# A nanobody against an EF-Tu-like domain

Target sequence: MPEEKIGSVFDYFAKIGVAAVRIEEGTLRVGDTIHIKGHTTDFTQQVTSMQIEKQPVEEAKPGDEVGIKVEDRVRRGDKVYKVIE

Starting nanobody: EVQLVESGGGLVQPGGSLRLSCAASGVTSPSRLMGWFRQAPGKGREFVATHLNVDGRYRTNYADSVKGRFTISRDNAGNSVYLQMNSLRAEDTAVYYCLFAEANPSVKYPQYEYWGQGTQVTVSS

The target is a translation elongation factor EF-Tu-like domain-containing protein, possibly just one domain of it. The site includes a hydrophobic patch (Phe10, Phe13, Val18, Ala20), strands carrying Ser49 to Gln51 and Glu65 to Lys69, and a loop from Lys54 to Glu58.

All structures and binding effects here come from computer prediction, not laboratory measurement. Numbering is sequential along each chain, without an antibody scheme. Each candidate edits the nanobody and is compared with the reference, the best design so far, initially the starting sequence.

## CDR3 and the supporting loops

What happens with p.Asp55Ser and p.Pro110Trp? Asp55 in CDR2 grazes target Gln55, and the backbone of Pro110 in CDR3 hydrogen-bonds to target Gln51. The candidate comes out behind in the prediction. Trp110 keeps the bond and reaches target Ile16, but CDR2 loses packing on target Pro56 and Glu58, which may outweigh the gain.

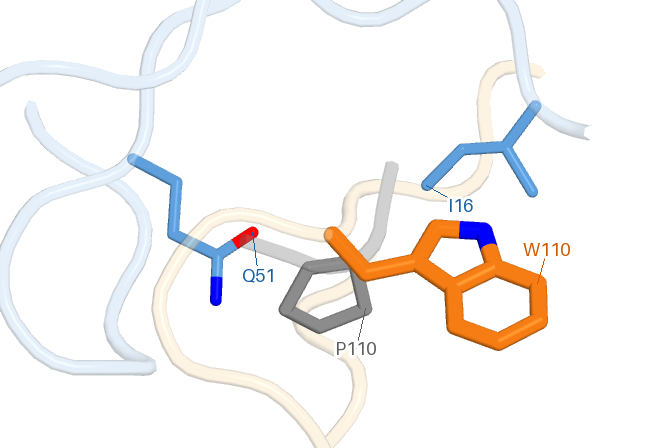
The p.Pro110Trp edit near target Ile16 and Gln51, with the old side chain gray, the new one orange and target residues blue. Dashes in these pictures mark polar contacts in a single prediction; only those that persist from model to model count as bonds in the text.

How do p.Leu99Trp and p.Lys108Arg fare? In CDR3, Leu99 rests on target Thr48, while Lys108 bonds to the backbone of target Lys54 and forms a salt bridge with Glu65. The prediction puts this pair behind. Trp99 still meets Thr48, but Arg108 makes neither of lysine's links, so keeping the charge seems insufficient.

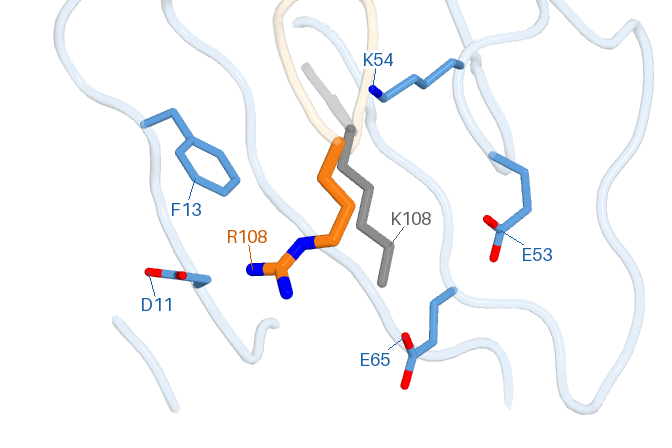
The p.Lys108Arg edit with target Glu53, Lys54 and Glu65.

What about p.Ser31Arg with p.Tyr109His? Ser31 in CDR1 touches target Pro56, and Tyr109 in CDR3 covers target Phe10, Phe13, Ala20 and Glu65 to Gly67. This candidate falls far behind, with no reliable predicted placement. Smaller, more polar histidine may suit the hydrophobic patch poorly, though Arg31 could also be responsible.

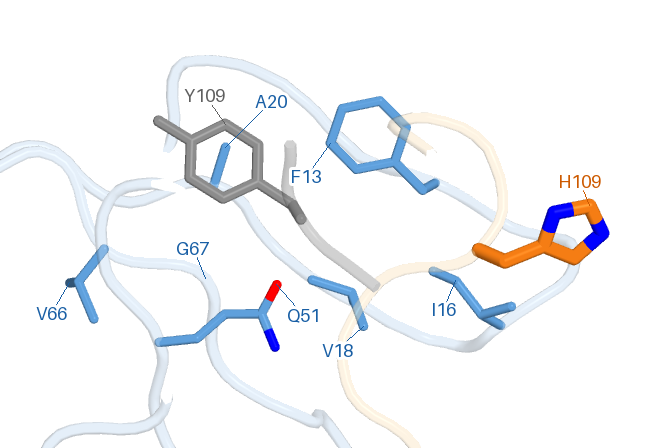
The p.Tyr109His edit, overlaid on the earlier pose, near target Phe13, Val18 and Ala20.

What follows from p.Val107Asn and p.Gln111Ile in CDR3? Val107 brushes target Lys54; Gln111 lies against target Val18 and Gln51 and hydrogen-bonds to Ser49 and the Gly67 backbone. The candidate comes out about level, so the reference stays. Ile111 packs along target Ser49 to Gln51, and the Asn107 backbone bonds to Gln51, perhaps offsetting the lost hydrogen bonds.

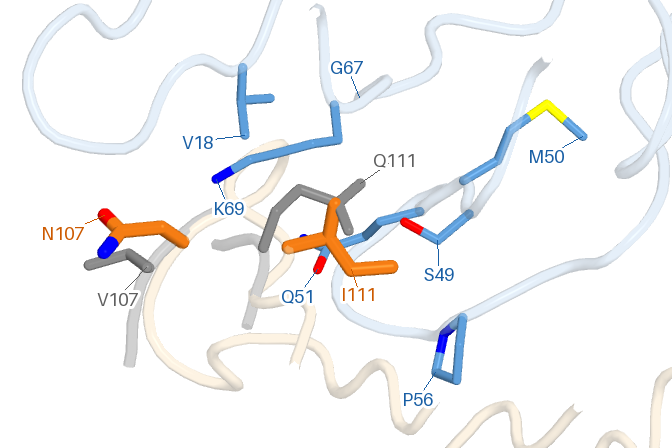
The p.Gln111Ile and p.Val107Asn edits around target Ser49, Met50 and Gln51.

Where do p.Leu52Asn and p.Pro110Tyr lead? Leu52 in CDR2 lies across target Pro56 to Glu58, and Pro110 has its backbone bond to target Gln51. They come out behind in the prediction. Tyr110 adds contact with target Ile16 and Val18, but Asn52 trades its packing for a hydrogen bond to the Pro56 backbone, possibly a poor exchange on a largely nonpolar surface.

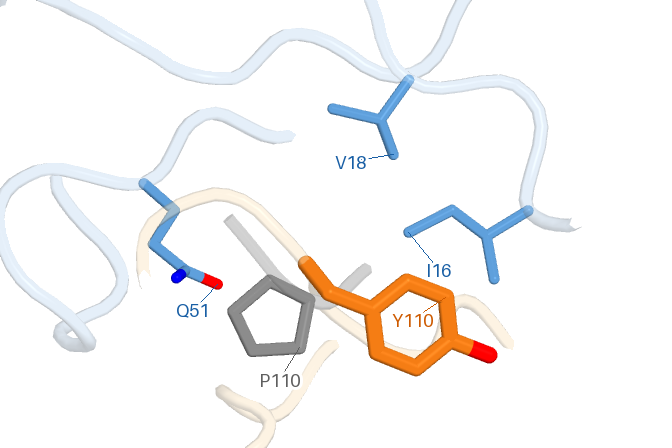
The p.Pro110Tyr edit beside target Ile16, Val18 and Gln51.

What comes of p.Arg32Tyr and p.Gln111Leu? Arg32 in CDR1 only skims target Pro56, while Gln111 bonds to target Ser49 and Gly67. The pair comes out far ahead in the prediction and becomes the reference. Leu111 packs against target Ser49, Met50, Gln51 and Ile68, and the binder's Tyr112 now reaches target Ile16. Hydrophobic packing plausibly helps, but Tyr32, though still marginal at the interface, may contribute.

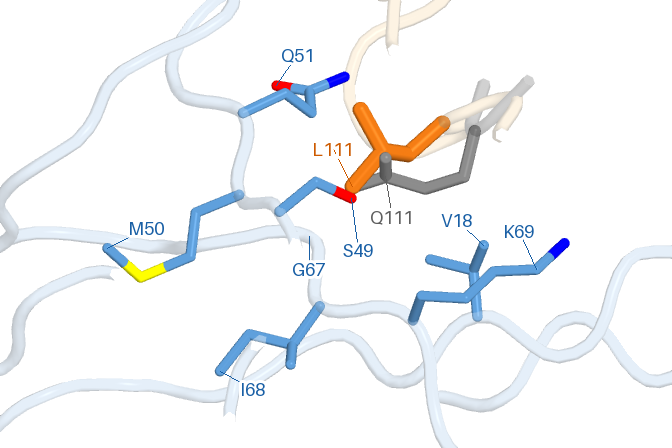
The p.Gln111Leu edit among target Ser49, Met50, Gln51 and Ile68.

## CDR2 and the ends of CDR3

How does the prediction treat p.Val54Tyr with p.Leu99Gln? Val54 in CDR2 now grazes target Gln55 and Pro56, and Leu99 sits on target Thr48. It places them far behind. Tyr54 packs on Gln55, while Gln99 replaces packing with a bond to the Thr48 backbone. Burying a polar amide there may be costly.

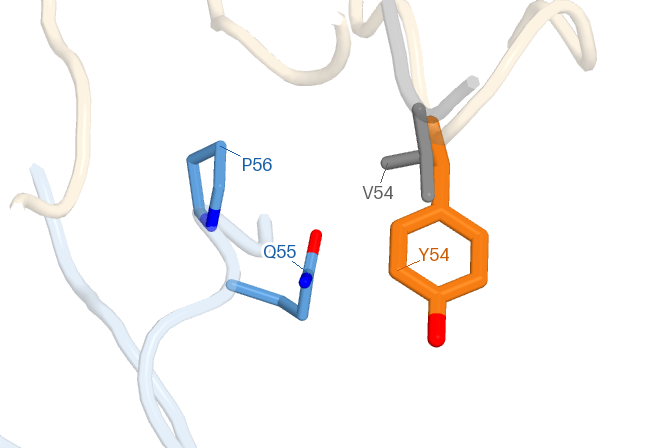
The p.Val54Tyr edit beside target Gln55 and Pro56.

And p.Thr50Ile with p.Tyr112Arg? Thr50 in CDR2 hydrogen-bonds to target Glu58, and Tyr112 leans on target Ile16. The candidate lands far behind. Ile50 touches target Val30 and Glu58 but has no hydroxyl to offer the carboxylate, and Arg112 finds no stable partner. Either loss could matter.

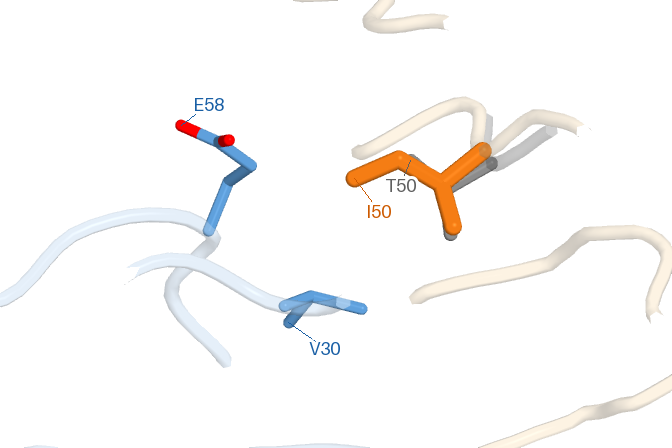
The p.Thr50Ile edit with target Val30 and Glu58.

## The tip of CDR3 and the strands beneath it

What do p.Leu33Ile and p.Tyr109His do? Leu33 in CDR1 lightly touches target Val30, Thr48, Ser49 and Pro56; Tyr109 covers the hydrophobic patch and now hydrogen-bonds to target Glu65. They come out far behind in the prediction. Ile33 settles on Pro56, and His109 stays on the patch but loses Glu65, suggesting that tyrosine's reach matters.

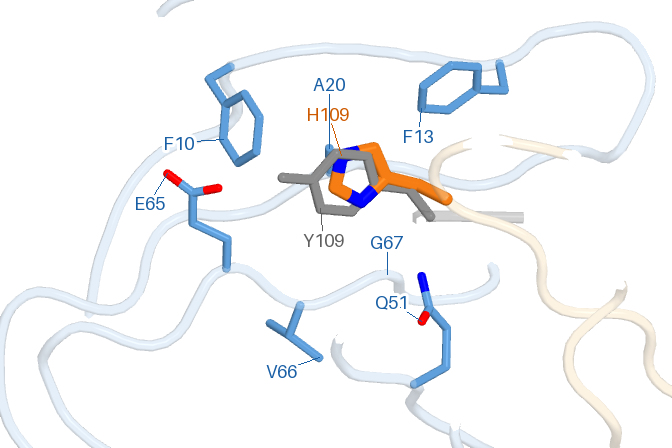
The p.Tyr109His edit with target Phe10, Phe13, Ala20 and Glu65.

How about p.Pro110Gly with p.Leu111Ile? Pro110 now only brushes target Ile16 and Gln51, while Leu111 contacts target Ser49 to Gln51 and Ile68. This candidate comes out ahead, and both edits enter the reference. The Gly110 backbone bonds to Gln51, and Ile111 adds target Gly67. Flexible glycine may let the loop settle, although the two effects cannot be separated.

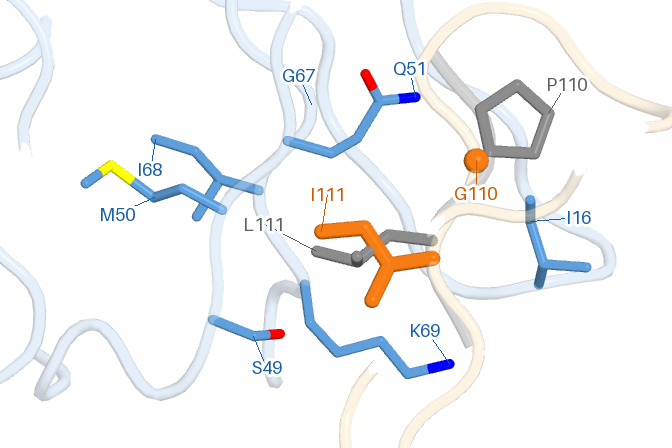
The p.Leu111Ile and p.Pro110Gly edits near target Gln51, Gly67 and Ile68.

What is the effect of p.Tyr32Pro and p.Ile111Pro? Tyr32 skims target Pro56, and Ile111 spans target Ser49 to Gln51, Gly67 and Ile68. The prediction leaves the pair far behind. Pro111 retains only Ser49 and Gln51, and CDR1 loses several contacts. Proline probably fills the space poorly and may distort either loop.

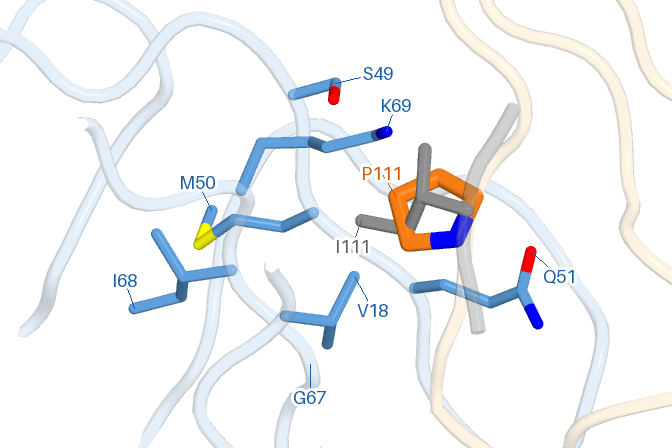
The p.Ile111Pro edit amid target Ser49, Gln51 and Ile68.

How do p.Asn104Tyr and p.Ile111Arg compare? Asn104 in CDR3 has no lasting target contact, whereas Ile111 bridges two target strands. The candidate trails far behind. Tyr104 also finds no partner; Arg111 bonds to target Ser49 but gives up Met50, Gly67 and Ile68. A long, charged side chain seems ill suited to this spot near target Lys69.

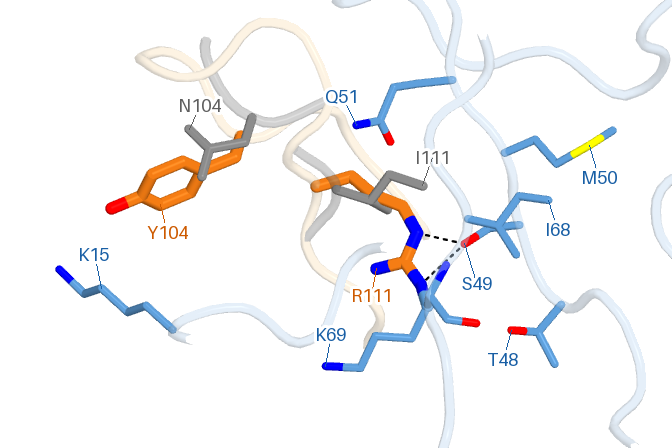
The p.Ile111Arg and p.Asn104Tyr edits, with target Ser49, Ile68 and Lys69.

What results from p.Leu52Glu and p.Tyr109Val? Leu52 covers target Pro56 to Glu58; Tyr109 sits on the patch and bonds to target Gln51 and Glu65. They come out far behind, and the prediction finds no convincing arrangement. Glu52 might repel target Glu58, and valine is probably too short to replace the ring.

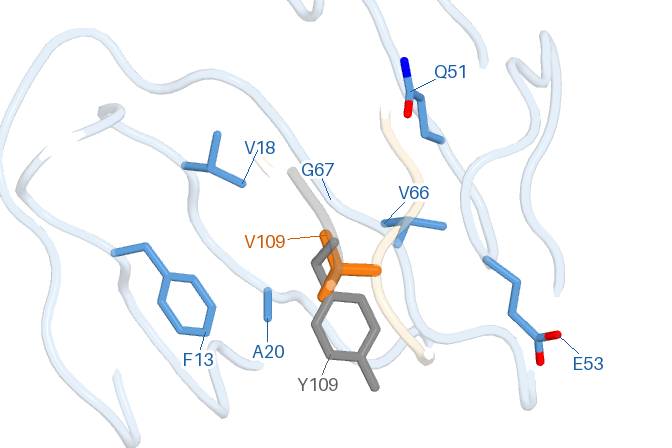
The p.Tyr109Val edit near target Phe13, Val18 and Ala20.

Where do p.Leu33Phe and p.Glu113Asn stand? Leu33 now packs against target Val30 and Ser49. Glu113 in CDR3 hydrogen-bonds to target Thr48 and Ser49 and lies against Lys69. The pair ends up far behind. Phe33 keeps only Val30, and Asn113 retains both bonds but lacks a charge to complement Lys69. The binder's Ile111 also loses target Gly67 and Ile68, hinting at a shifted loop.

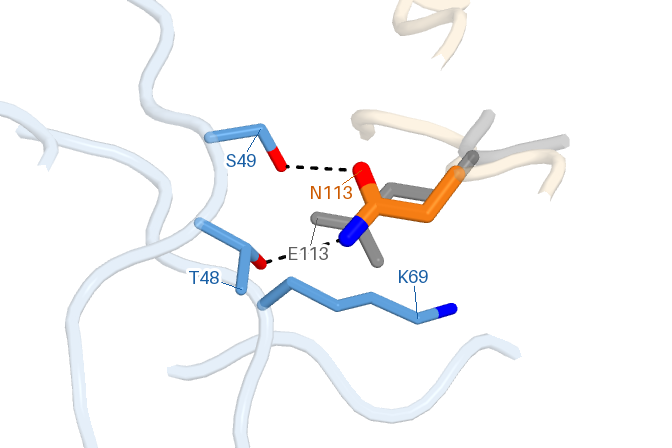
The p.Glu113Asn edit with target Thr48, Ser49 and Lys69.

What happens with p.Ser31Leu and p.Tyr109Asp? Ser31 now bonds to target Gln55 and touches Pro56, while Tyr109 occupies the patch. The candidate comes out far behind, without a dependable predicted complex. Aspartate would put a charge on a hydrophobic surface near target Glu65, and leucine lacks serine's hydroxyl; both may hurt.

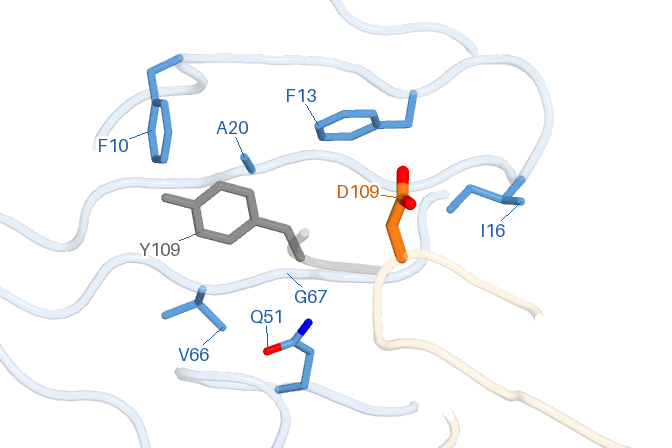
The p.Tyr109Asp edit, overlaid on the earlier pose, near target Phe10, Phe13 and Ala20.

How do p.Pro105Gly and p.Ile111Leu fare? The backbone of Pro105 in CDR3 bonds to target Lys54, and Ile111 contacts target Ser49 to Gln51, Gly67 and Ile68. They come out ahead in the prediction and are kept. Gly105 preserves the bond, Leu111 exchanges Gly67 for Lys69, and the binder's Tyr112 regains target Ile16. CDR1 and CDR2 lose some packing, so contacts alone do not explain the gain.

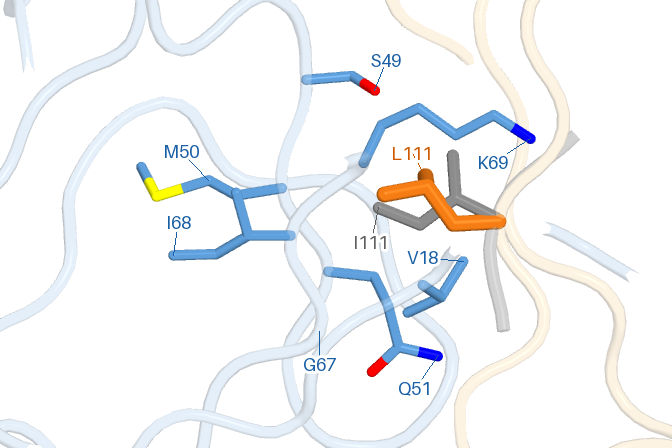
The p.Ile111Leu edit among target Met50, Ile68 and Lys69.

## What the target favors

The best design overall carries p.Arg32Tyr, p.Pro105Gly, p.Pro110Gly and p.Gln111Leu. It comes out far ahead of the start, with a confidently predicted interface.

Its sequence: EVQLVESGGGLVQPGGSLRLSCAASGVTSPSYLMGWFRQAPGKGREFVATHLNVDGRYRTNYADSVKGRFTISRDNAGNSVYLQMNSLRAEDTAVYYCLFAEANGSVKYGLYEYWGQGTQVTVSS

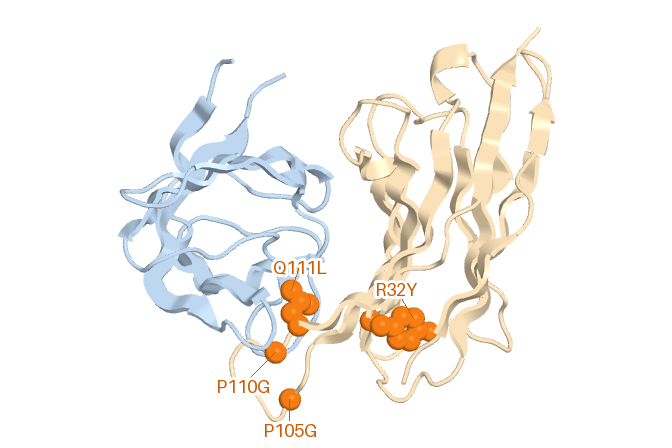
The final complex, with the target pale blue, the binder pale orange and side chains that differ from the start as orange spheres.

Because edits come in pairs, single-position preferences are inferences. The predictions favor a binder whose CDR3 carries the interface: Tyr109 on the target's Phe10, Phe13 and Ala20, leucine or isoleucine at 111 between the target's strands, and acidic Glu113 beside target Thr48, Ser49 and Lys69. Glycine suits binder positions 105 and 110, whose backbones bond to target Lys54 and Gln51.

In support, they favor keeping Leu52 on target Pro56, Leu99 on target Thr48, Thr50's hydroxyl at target Glu58 and Tyr112 on target Ile16. They weigh against smaller or charged residues at binder position 109, proline or arginine at 111, bulky aromatics at 110, and polar replacements for Leu52 or Leu99.